# Mutating a nanobody against a DUF5675 domain-containing protein

The target was a DUF5675 domain-containing protein. The site on it consisted mostly of loops, with some strand and helix residues, and mixed hydrophobic side chains with charges of both signs.

Target sequence: MKLTVERFEYGTDYCIGRLYIDGVYFCYTLEDKVREVIGRPTVMWKVTGETAIPEGTYDLVIDYSPHFKKKLPHILDVPGFEGVRLHSGNSPKDTEGCILVGQTWSGNNFIGNSRLVFDSLFQRLSEALEPHQIQVKDSSP

Starting nanobody (VHH): DVQLQESGGGLVQAGGSLRLSCAASGSTLSTYLTGWWRQAPGKEREFVARITPRGSIGLADSVKGRFTISIDSAENTLALQMNRLKPEDTAVYYCFANGPSSYWGQGTQVTVSS

In silico complex, binder last:
Amino acid sequence: MKLTVERFEYGTDYCIGRLYIDGVYFCYTLEDKVREVIGRPTVMWKVTGETAIPEGTYDLVIDYSPHFKKKLPHILDVPGFEGVRLHSGNSPKDTEGCILVGQTWSGNNFIGNSRLVFDSLFQRLSEALEPHQIQVKDSSP
Amino acid sequence: DVQLQESGGGLVQAGGSLRLSCAASGSTLSTYLTGWWRQAPGKEREFVARITPRGSIGLADSVKGRFTISIDSAENTLALQMNRLKPEDTAVYYCFANGPSSYWGQGTQVTVSS
Repeated sequence: MKLTVERFEYGTDYCIGRLYIDGVYFCYTLEDKVREVIGRPTVMWKVTGETAIPEGTYDLVIDYSPHFKKKLPHILDVPGFEGVRLHSGNSPKDTEGCILVGQTWSGNNFIGNSRLVFDSLFQRLSEALEPHQIQVKDSSP
Repeated sequence: DVQLQESGGGLVQAGGSLRLSCAASGSTLSTYLTGWWRQAPGKEREFVARITPRGSIGLADSVKGRFTISIDSAENTLALQMNRLKPEDTAVYYCFANGPSSYWGQGTQVTVSS
């Protein structure tokens, strides 16, 4: 499967996007603040657990997370980031550098109905043949 | 560290225009996520407009079609052109840049009289 996160709302402590599965809209996403500075190494702008990952296309697998103590979707080979997952949660405090998914968004740093949407996404990934990919990008100009 | 300074605020009648400018020192603005937030008295800051490091522009729904954001790389300045101003646009406008920290200007007052 190919997932696409299209970021469109950039807040002081969050970033909101839309998740597409094989080009079809699925849900909202929530990430931490975008801190990336073009032309600078990750170590110069990343704040651990509080930073959105760089734009890019990454391999996506389901494997065990020692941090969350369960199987989760894992975004691989993110430059300067480790343990980047998709999981459930509602606010920037829940993300710790990961990508949260949710059904509803009302113009703030909060997404709703996250658990139900995540369980649906997890089931789709589990039933589909690997390899999976996730693309993270800005909305087009 | 990035240092930001806004200018161009003032008093204007409804339907009028203003152009805000944000001068930066210490870094090149075009490599950062930059933009404008505003805060009316007794309200939280709200998003107005931004440019991403890769050049994608976003505007709040309340200002689409009226406001334009741009960077002048030669002058290292960020601009906000505000047209068809409404009393609801009255606020202190802050320039910002996001990097390892959030960098903010001191703010410039925009007042739109009815």

All structures and binding outcomes here were computed, and none was measured in an experiment. Residues are numbered sequentially along each chain, without an antibody numbering scheme.

In the starting model, the binder's CDR1 lay against target Tyr10, Val34, Val37 and Ile38. CDR2 shared Tyr10 and Ile38 and reached the acidic Glu36, Glu55 and Asp138. CDR3 met target Lys33, Arg35 and Trp45, while framework Trp37 and Trp104 rested on target Thr12.

## Step 1: S27E, S56D and S102D

Together, these mutations ranked better than the start and became the working design. In CDR1, Ser27 had only grazed target Arg40, whereas Glu27 formed a salt bridge with it. In CDR3, Asp102 turned a hydrogen bond with target Lys33 into a salt bridge.

In CDR2, Asp56 still leaned on target Asp138, now with like charges close together, and gave up the serine's hydrogen bond to the backbone of target Ser139. Binder Leu33 also lost contact with target Val34. The salt bridges plausibly outweighed these costs, though no mutation was tested alone.

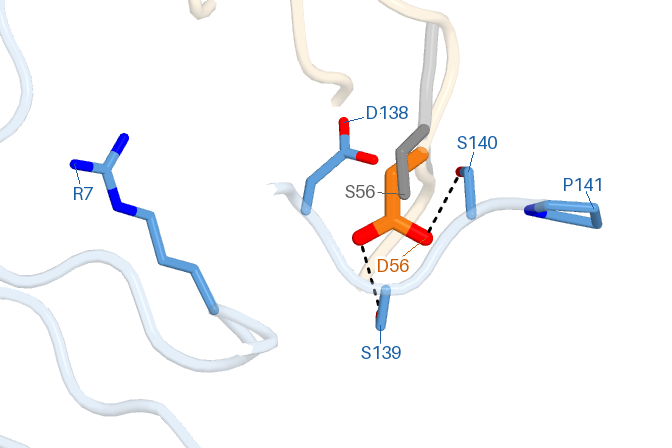
S56D near target Asp138 and Ser139, with the old side chain in gray, the new one in orange and target residues in blue. Each close-up shows one of several predicted models, with close polar atoms joined by dashes; the text goes by what most predictions agree on, which may be fewer bonds.

## Step 2: T31S, Y32D and T52V

This set ranked far worse than the working design and was dropped. In CDR1, Thr31 had lain against target Ile38, their backbones hydrogen-bonded, and Tyr32 against Val37. CDR2 Thr52 had touched target Tyr10 and hydrogen-bonded to Asp138. The variant could not be placed reliably. Less nonpolar surface in CDR1 or the missing hydroxyl at position 52 could have been responsible.

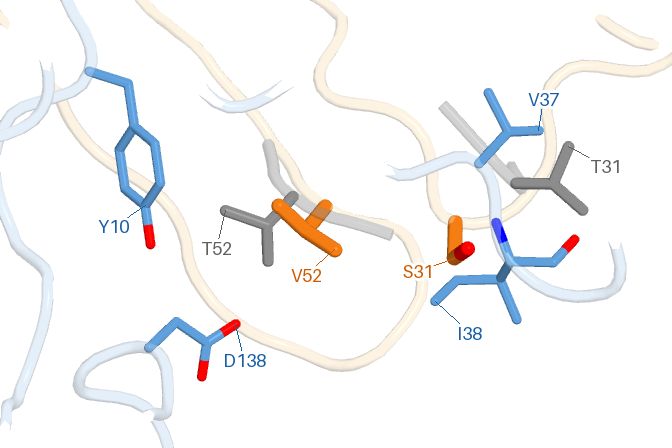
T31S and T52V, overlaid on the earlier pose, with target Tyr10, Val37, Ile38 and Asp138.

## Step 3: G99K

G99K was predicted to diminish binding sharply, so glycine stayed. This CDR3 residue had made a backbone hydrogen bond to target Arg35, and with lysine no dependable complex emerged. The loop may need glycine's small size or backbone flexibility.

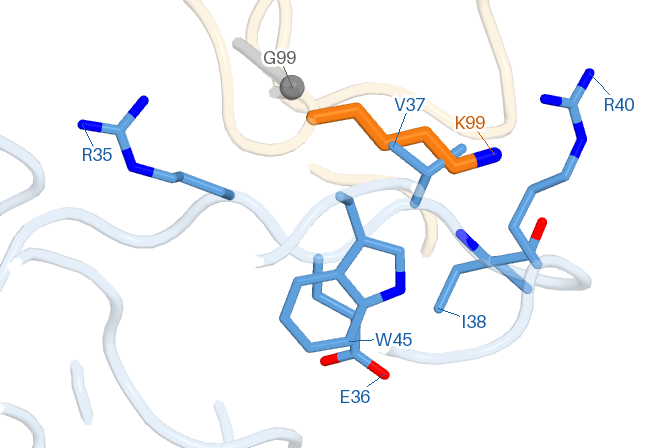
G99K, overlaid on the earlier pose, with target Arg35, Arg40 and Trp45.

## Step 4: L33N, T52G and N98T

The combination was computed to be highly unfavorable and was discarded. CDR1 Leu33 and CDR2 Thr52 had both contacted target Tyr10, with Thr52 also bonding to Asp138, and CDR3 Asn98 had rested against target Lys33. The new binding geometry was uncertain. A polar residue at 33 and no side chain at 52 may have uncovered Tyr10, but N98T could also have contributed.

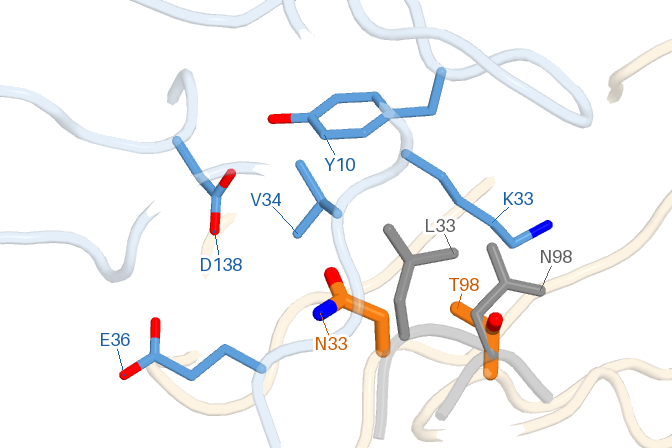
N98T and L33N with target Tyr10, Lys33 and Val34.

## Step 5: R54N, D56L and N98D

These mutations ranked far worse, leaving the working design unchanged. CDR2 Arg54 had formed salt bridges with target Glu36 and Glu55, which neutral asparagine cannot make. Leu56 removed the like charge beside target Asp138, and Asp98 put an acid where asparagine had touched target Lys33. Losing the arginine was a plausible cause, but the variant gave no trustworthy structure to check.

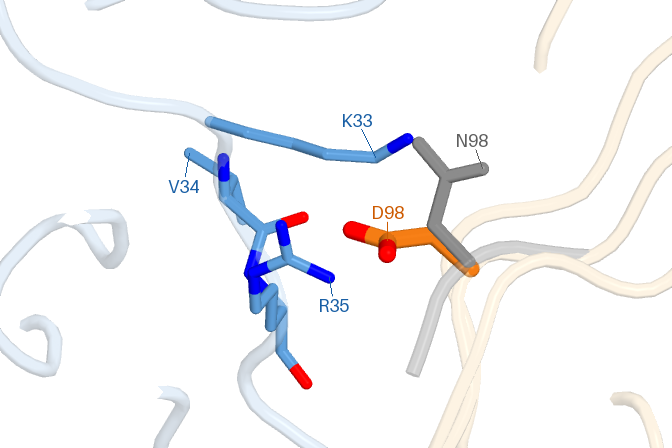
N98D, superposed on the earlier pose, with target Lys33, Val34 and Arg35.

## Step 6: L33Y

On its own, L33Y was computed to be strongly unfavorable and was rejected. Binder Leu33 had sat against target Tyr10, and with tyrosine the nanobody found no convincing position. The larger, rigid ring probably did not fit the space that leucine filled.

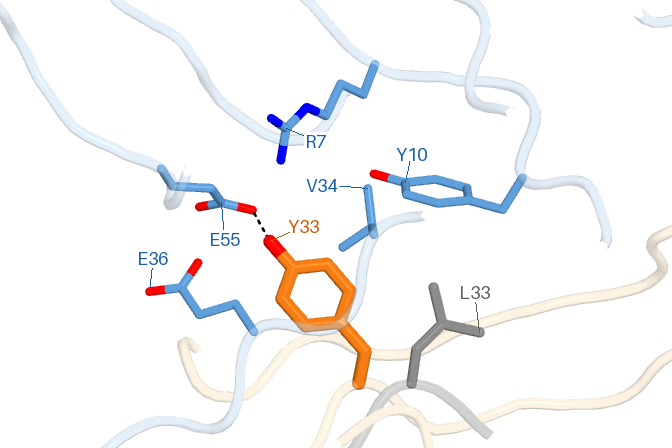
L33Y with target Tyr10, Val34, Glu36 and Glu55.

## Step 7: L33F, P100Q and D102Y

This trio was predicted to diminish binding greatly and was set aside. Phenylalanine again put a ring where binder Leu33 had met target Tyr10. In CDR3, Pro100 had lain against target Trp45 and made a backbone hydrogen bond to Arg35, while Asp102 had paired with target Lys33. With no reliable complex, crowding at 33, a looser loop and the lost charge all remained possible causes.

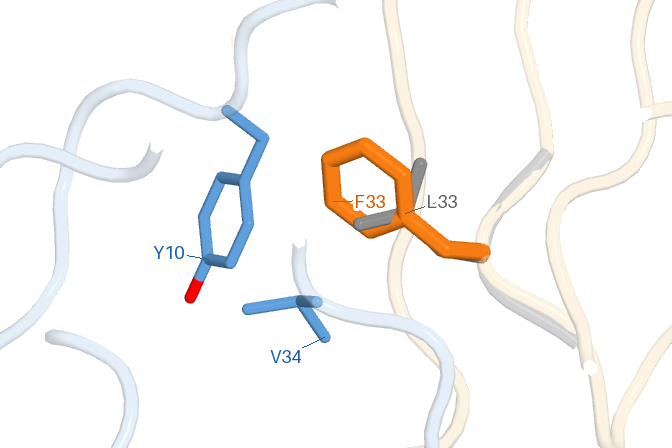
L33F, superposed on the earlier pose, with target Tyr10 and Val34.

## Step 8: T34V

T34V ranked better and joined the working design. Neither threonine nor valine at this CDR1 position kept up any contact with the target, so the interface did not explain the gain. Exchanging a hydroxyl for a methyl may have improved the nanobody's own packing beside Leu33.

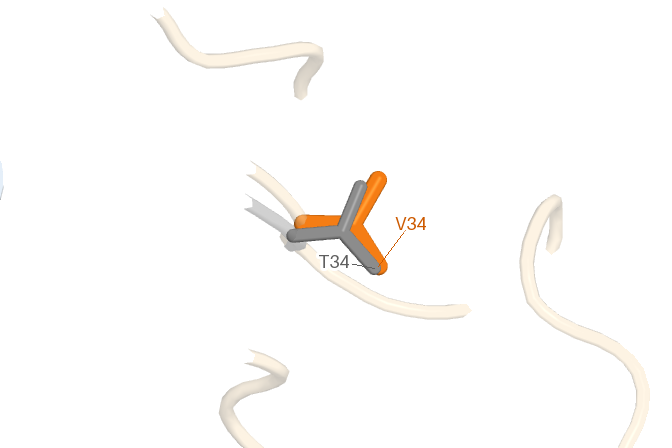
T34V, with no target residue close enough to be drawn.

## Step 9: N98Q

N98Q was predicted to boost binding and was carried forward. In CDR3, Asn98 had simply rested against target Lys33. Gln98 kept that contact and added hydrogen bonds to the backbone of target Gly11 and Val34. The extra methylene apparently let the same amide group reach partners that asparagine could not.

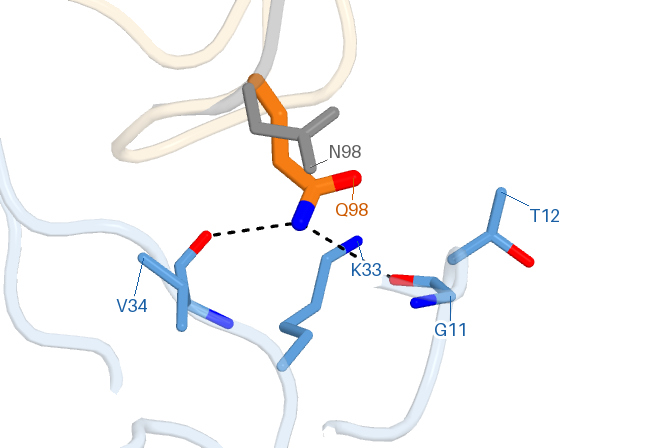
N98Q with target Gly11, Thr12, Lys33 and Val34.

## Step 10: T31K, P53S and P100T

Against the updated working design, this variant ranked far worse and was abandoned. CDR1 Thr31 and CDR2 Pro53 had both touched target Ile38, and CDR3 Pro100 had engaged target Trp45 and Arg35. The new contacts were too uncertain to read. Replacing the prolines with polar residues may have cost both hydrophobic contact and loop rigidity, although the lysine's share was unknown.

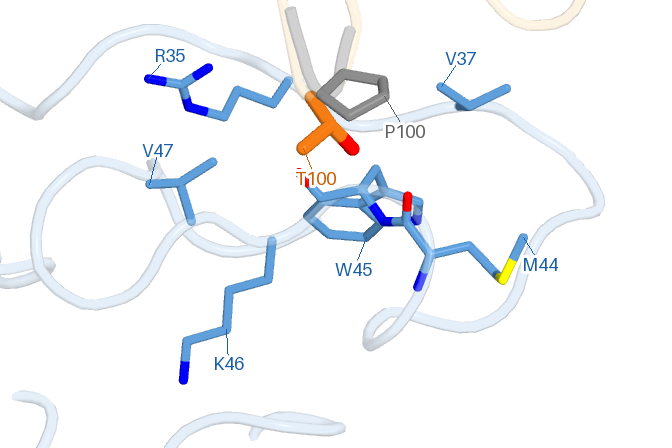
P100T, overlaid on the earlier pose, with target Arg35, Met44 and Trp45.

## Step 11: R50M

R50M was computed to be very unfavorable, and arginine was retained. In CDR2, Arg50 had lain against target Tyr10 and hydrogen-bonded to the backbone of Phe8. The methionine variant had no well-defined placement. Methionine offers a long nonpolar chain but no hydrogen-bond donor, which suggested that arginine's charged tip mattered.

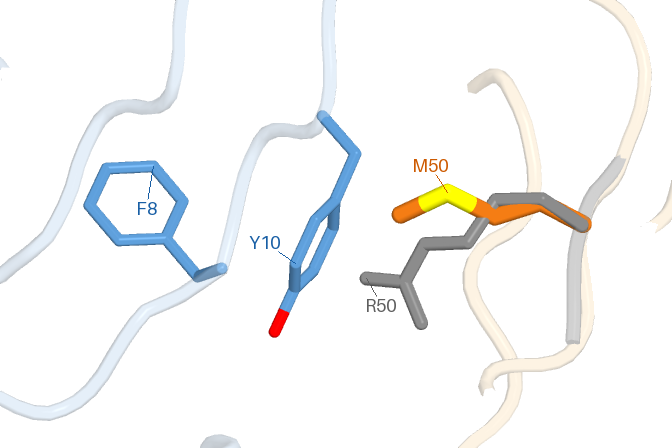
R50M, overlaid on the earlier pose, with target Phe8 and Tyr10.

## Step 12: T52I

Isoleucine at this CDR2 position ranked far worse and was not kept. It still contacted target Tyr10 and Asp138, but the threonine's hydrogen bond to Asp138 was gone.

Other contacts shifted too. Binder Arg50 moved its hydrogen bond from the backbone of target Phe8 to that of Tyr10, binder Asp56 moved from target Asp138 to Ser140, and framework Trp37 left target Thr12. The hydroxyl probably helped to align this region, though isoleucine's bulk may also have interfered. The valine and glycine tried earlier in combinations likewise lacked that hydroxyl.

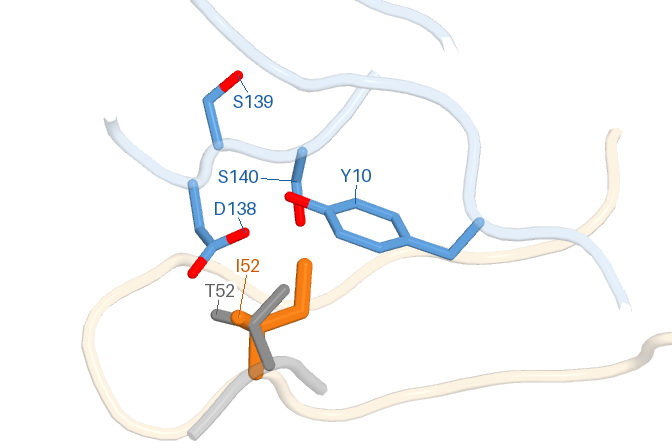
T52I with target Tyr10, Asp138, Ser139 and Ser140.

## Step 13: G99Y

G99Y was predicted to diminish binding severely and was discarded. Where binder Gly99 had made its backbone hydrogen bond to target Arg35, tyrosine left the complex poorly defined. Since lysine and tyrosine fared alike, limited room or a backbone shape suited to glycine seemed a likelier explanation than charge.

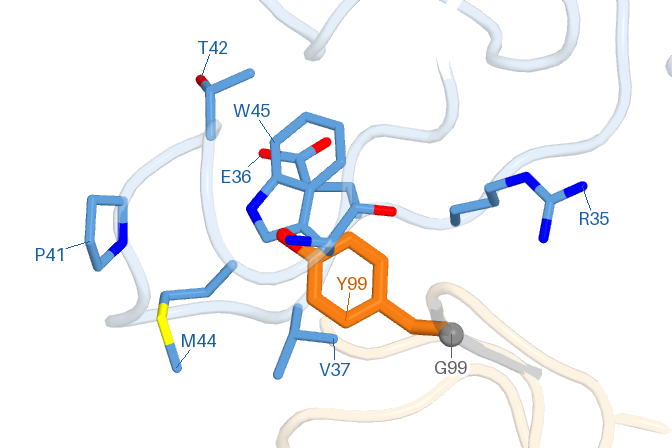
G99Y, superposed on the earlier pose, with target Arg35, Val37 and Trp45.

## Step 14: T31W

With T31W the design ranked worse, so threonine remained. Trp31 preserved the main-chain hydrogen bond between CDR1 and target Ile38 but lost the threonine's packing against that residue. A compact, branched side chain seemed to fit the isoleucine better than a broad ring did.

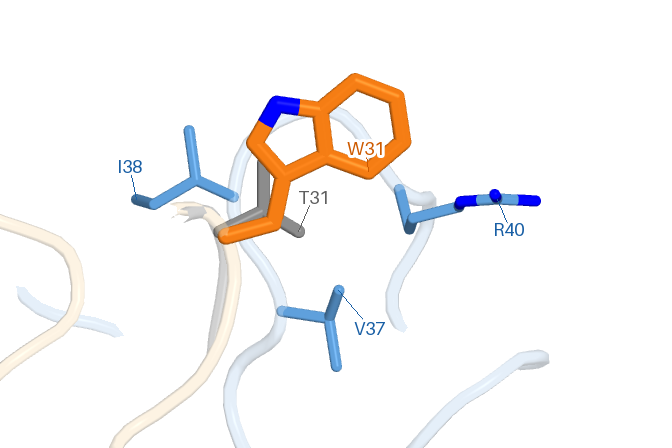
T31W with target Val37, Ile38 and Arg40.

## Step 15: P53F

P53F was computed to be strongly unfavorable and was not adopted. CDR2 Pro53 had nestled against target Ile38, and the variant yielded no credible binding mode. Hydrophobicity alone appeared insufficient: phenylalanine may have been too large, or the loop may have depended on proline's constrained backbone.

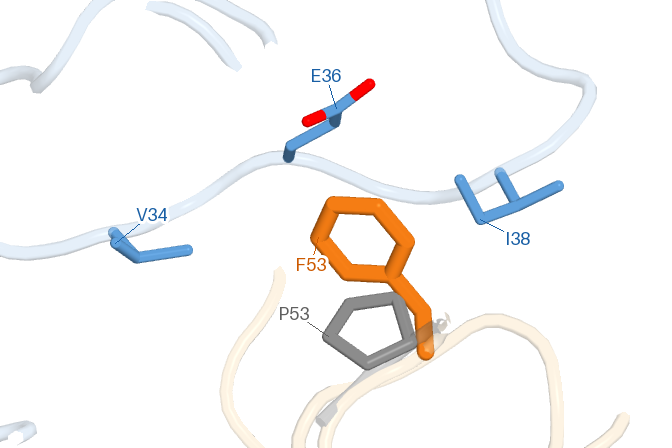
P53F, superposed on the earlier pose, with target Val34, Glu36 and Ile38.

## The final design

The best design overall came from step 9 and carried S27E, T34V, S56D, N98Q and S102D. It ranked far better than the start, and its interface was predicted with confidence.

Final sequence: DVQLQESGGGLVQAGGSLRLSCAASGETLSTYLVGWWRQAPGKEREFVARITPRGDIGLADSVKGRFTISIDSAENTLALQMNRLKPEDTAVYYCFAQGPSDYWGQGTQVTVSS

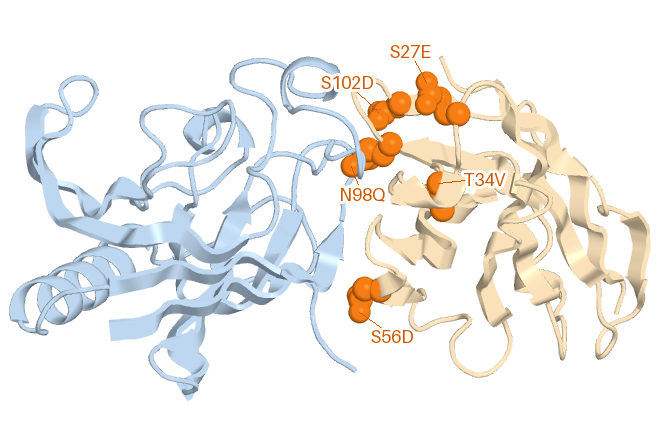
The whole final complex, with the target in pale blue, the binder in pale orange and the side chains that differ from the start as orange spheres.

## What this target wants from a binder

The predictions favored closely fitting binder side chains on the target's hydrophobic residues: Leu33 on Tyr10 and Val34, Thr31 and Pro53 on Ile38, Tyr32 on Val37, and Pro100 on Trp45. They also favored hydrogen bonds of suitable reach, from binder Arg50 to the Phe8 backbone, Thr52 to Asp138, Gln98 to the Gly11 and Val34 backbone, and the Gly99 main chain to Arg35. Valine was preferred at binder position 34, despite making no lasting target contact.

The best-ranked design matched charges, with binder Glu27 and Asp102 facing target Arg40 and Lys33, and binder Arg54 facing target Glu36 and Glu55. These binder positions, like 32 and 100, were changed only in groups, so their individual value remained uncertain, and Asp56 may merely have been tolerated.

In the binder, the predictions argued against aromatic rings at 31, 33 and 53, large side chains in place of Gly99, and nonpolar replacements for Arg50 or Thr52.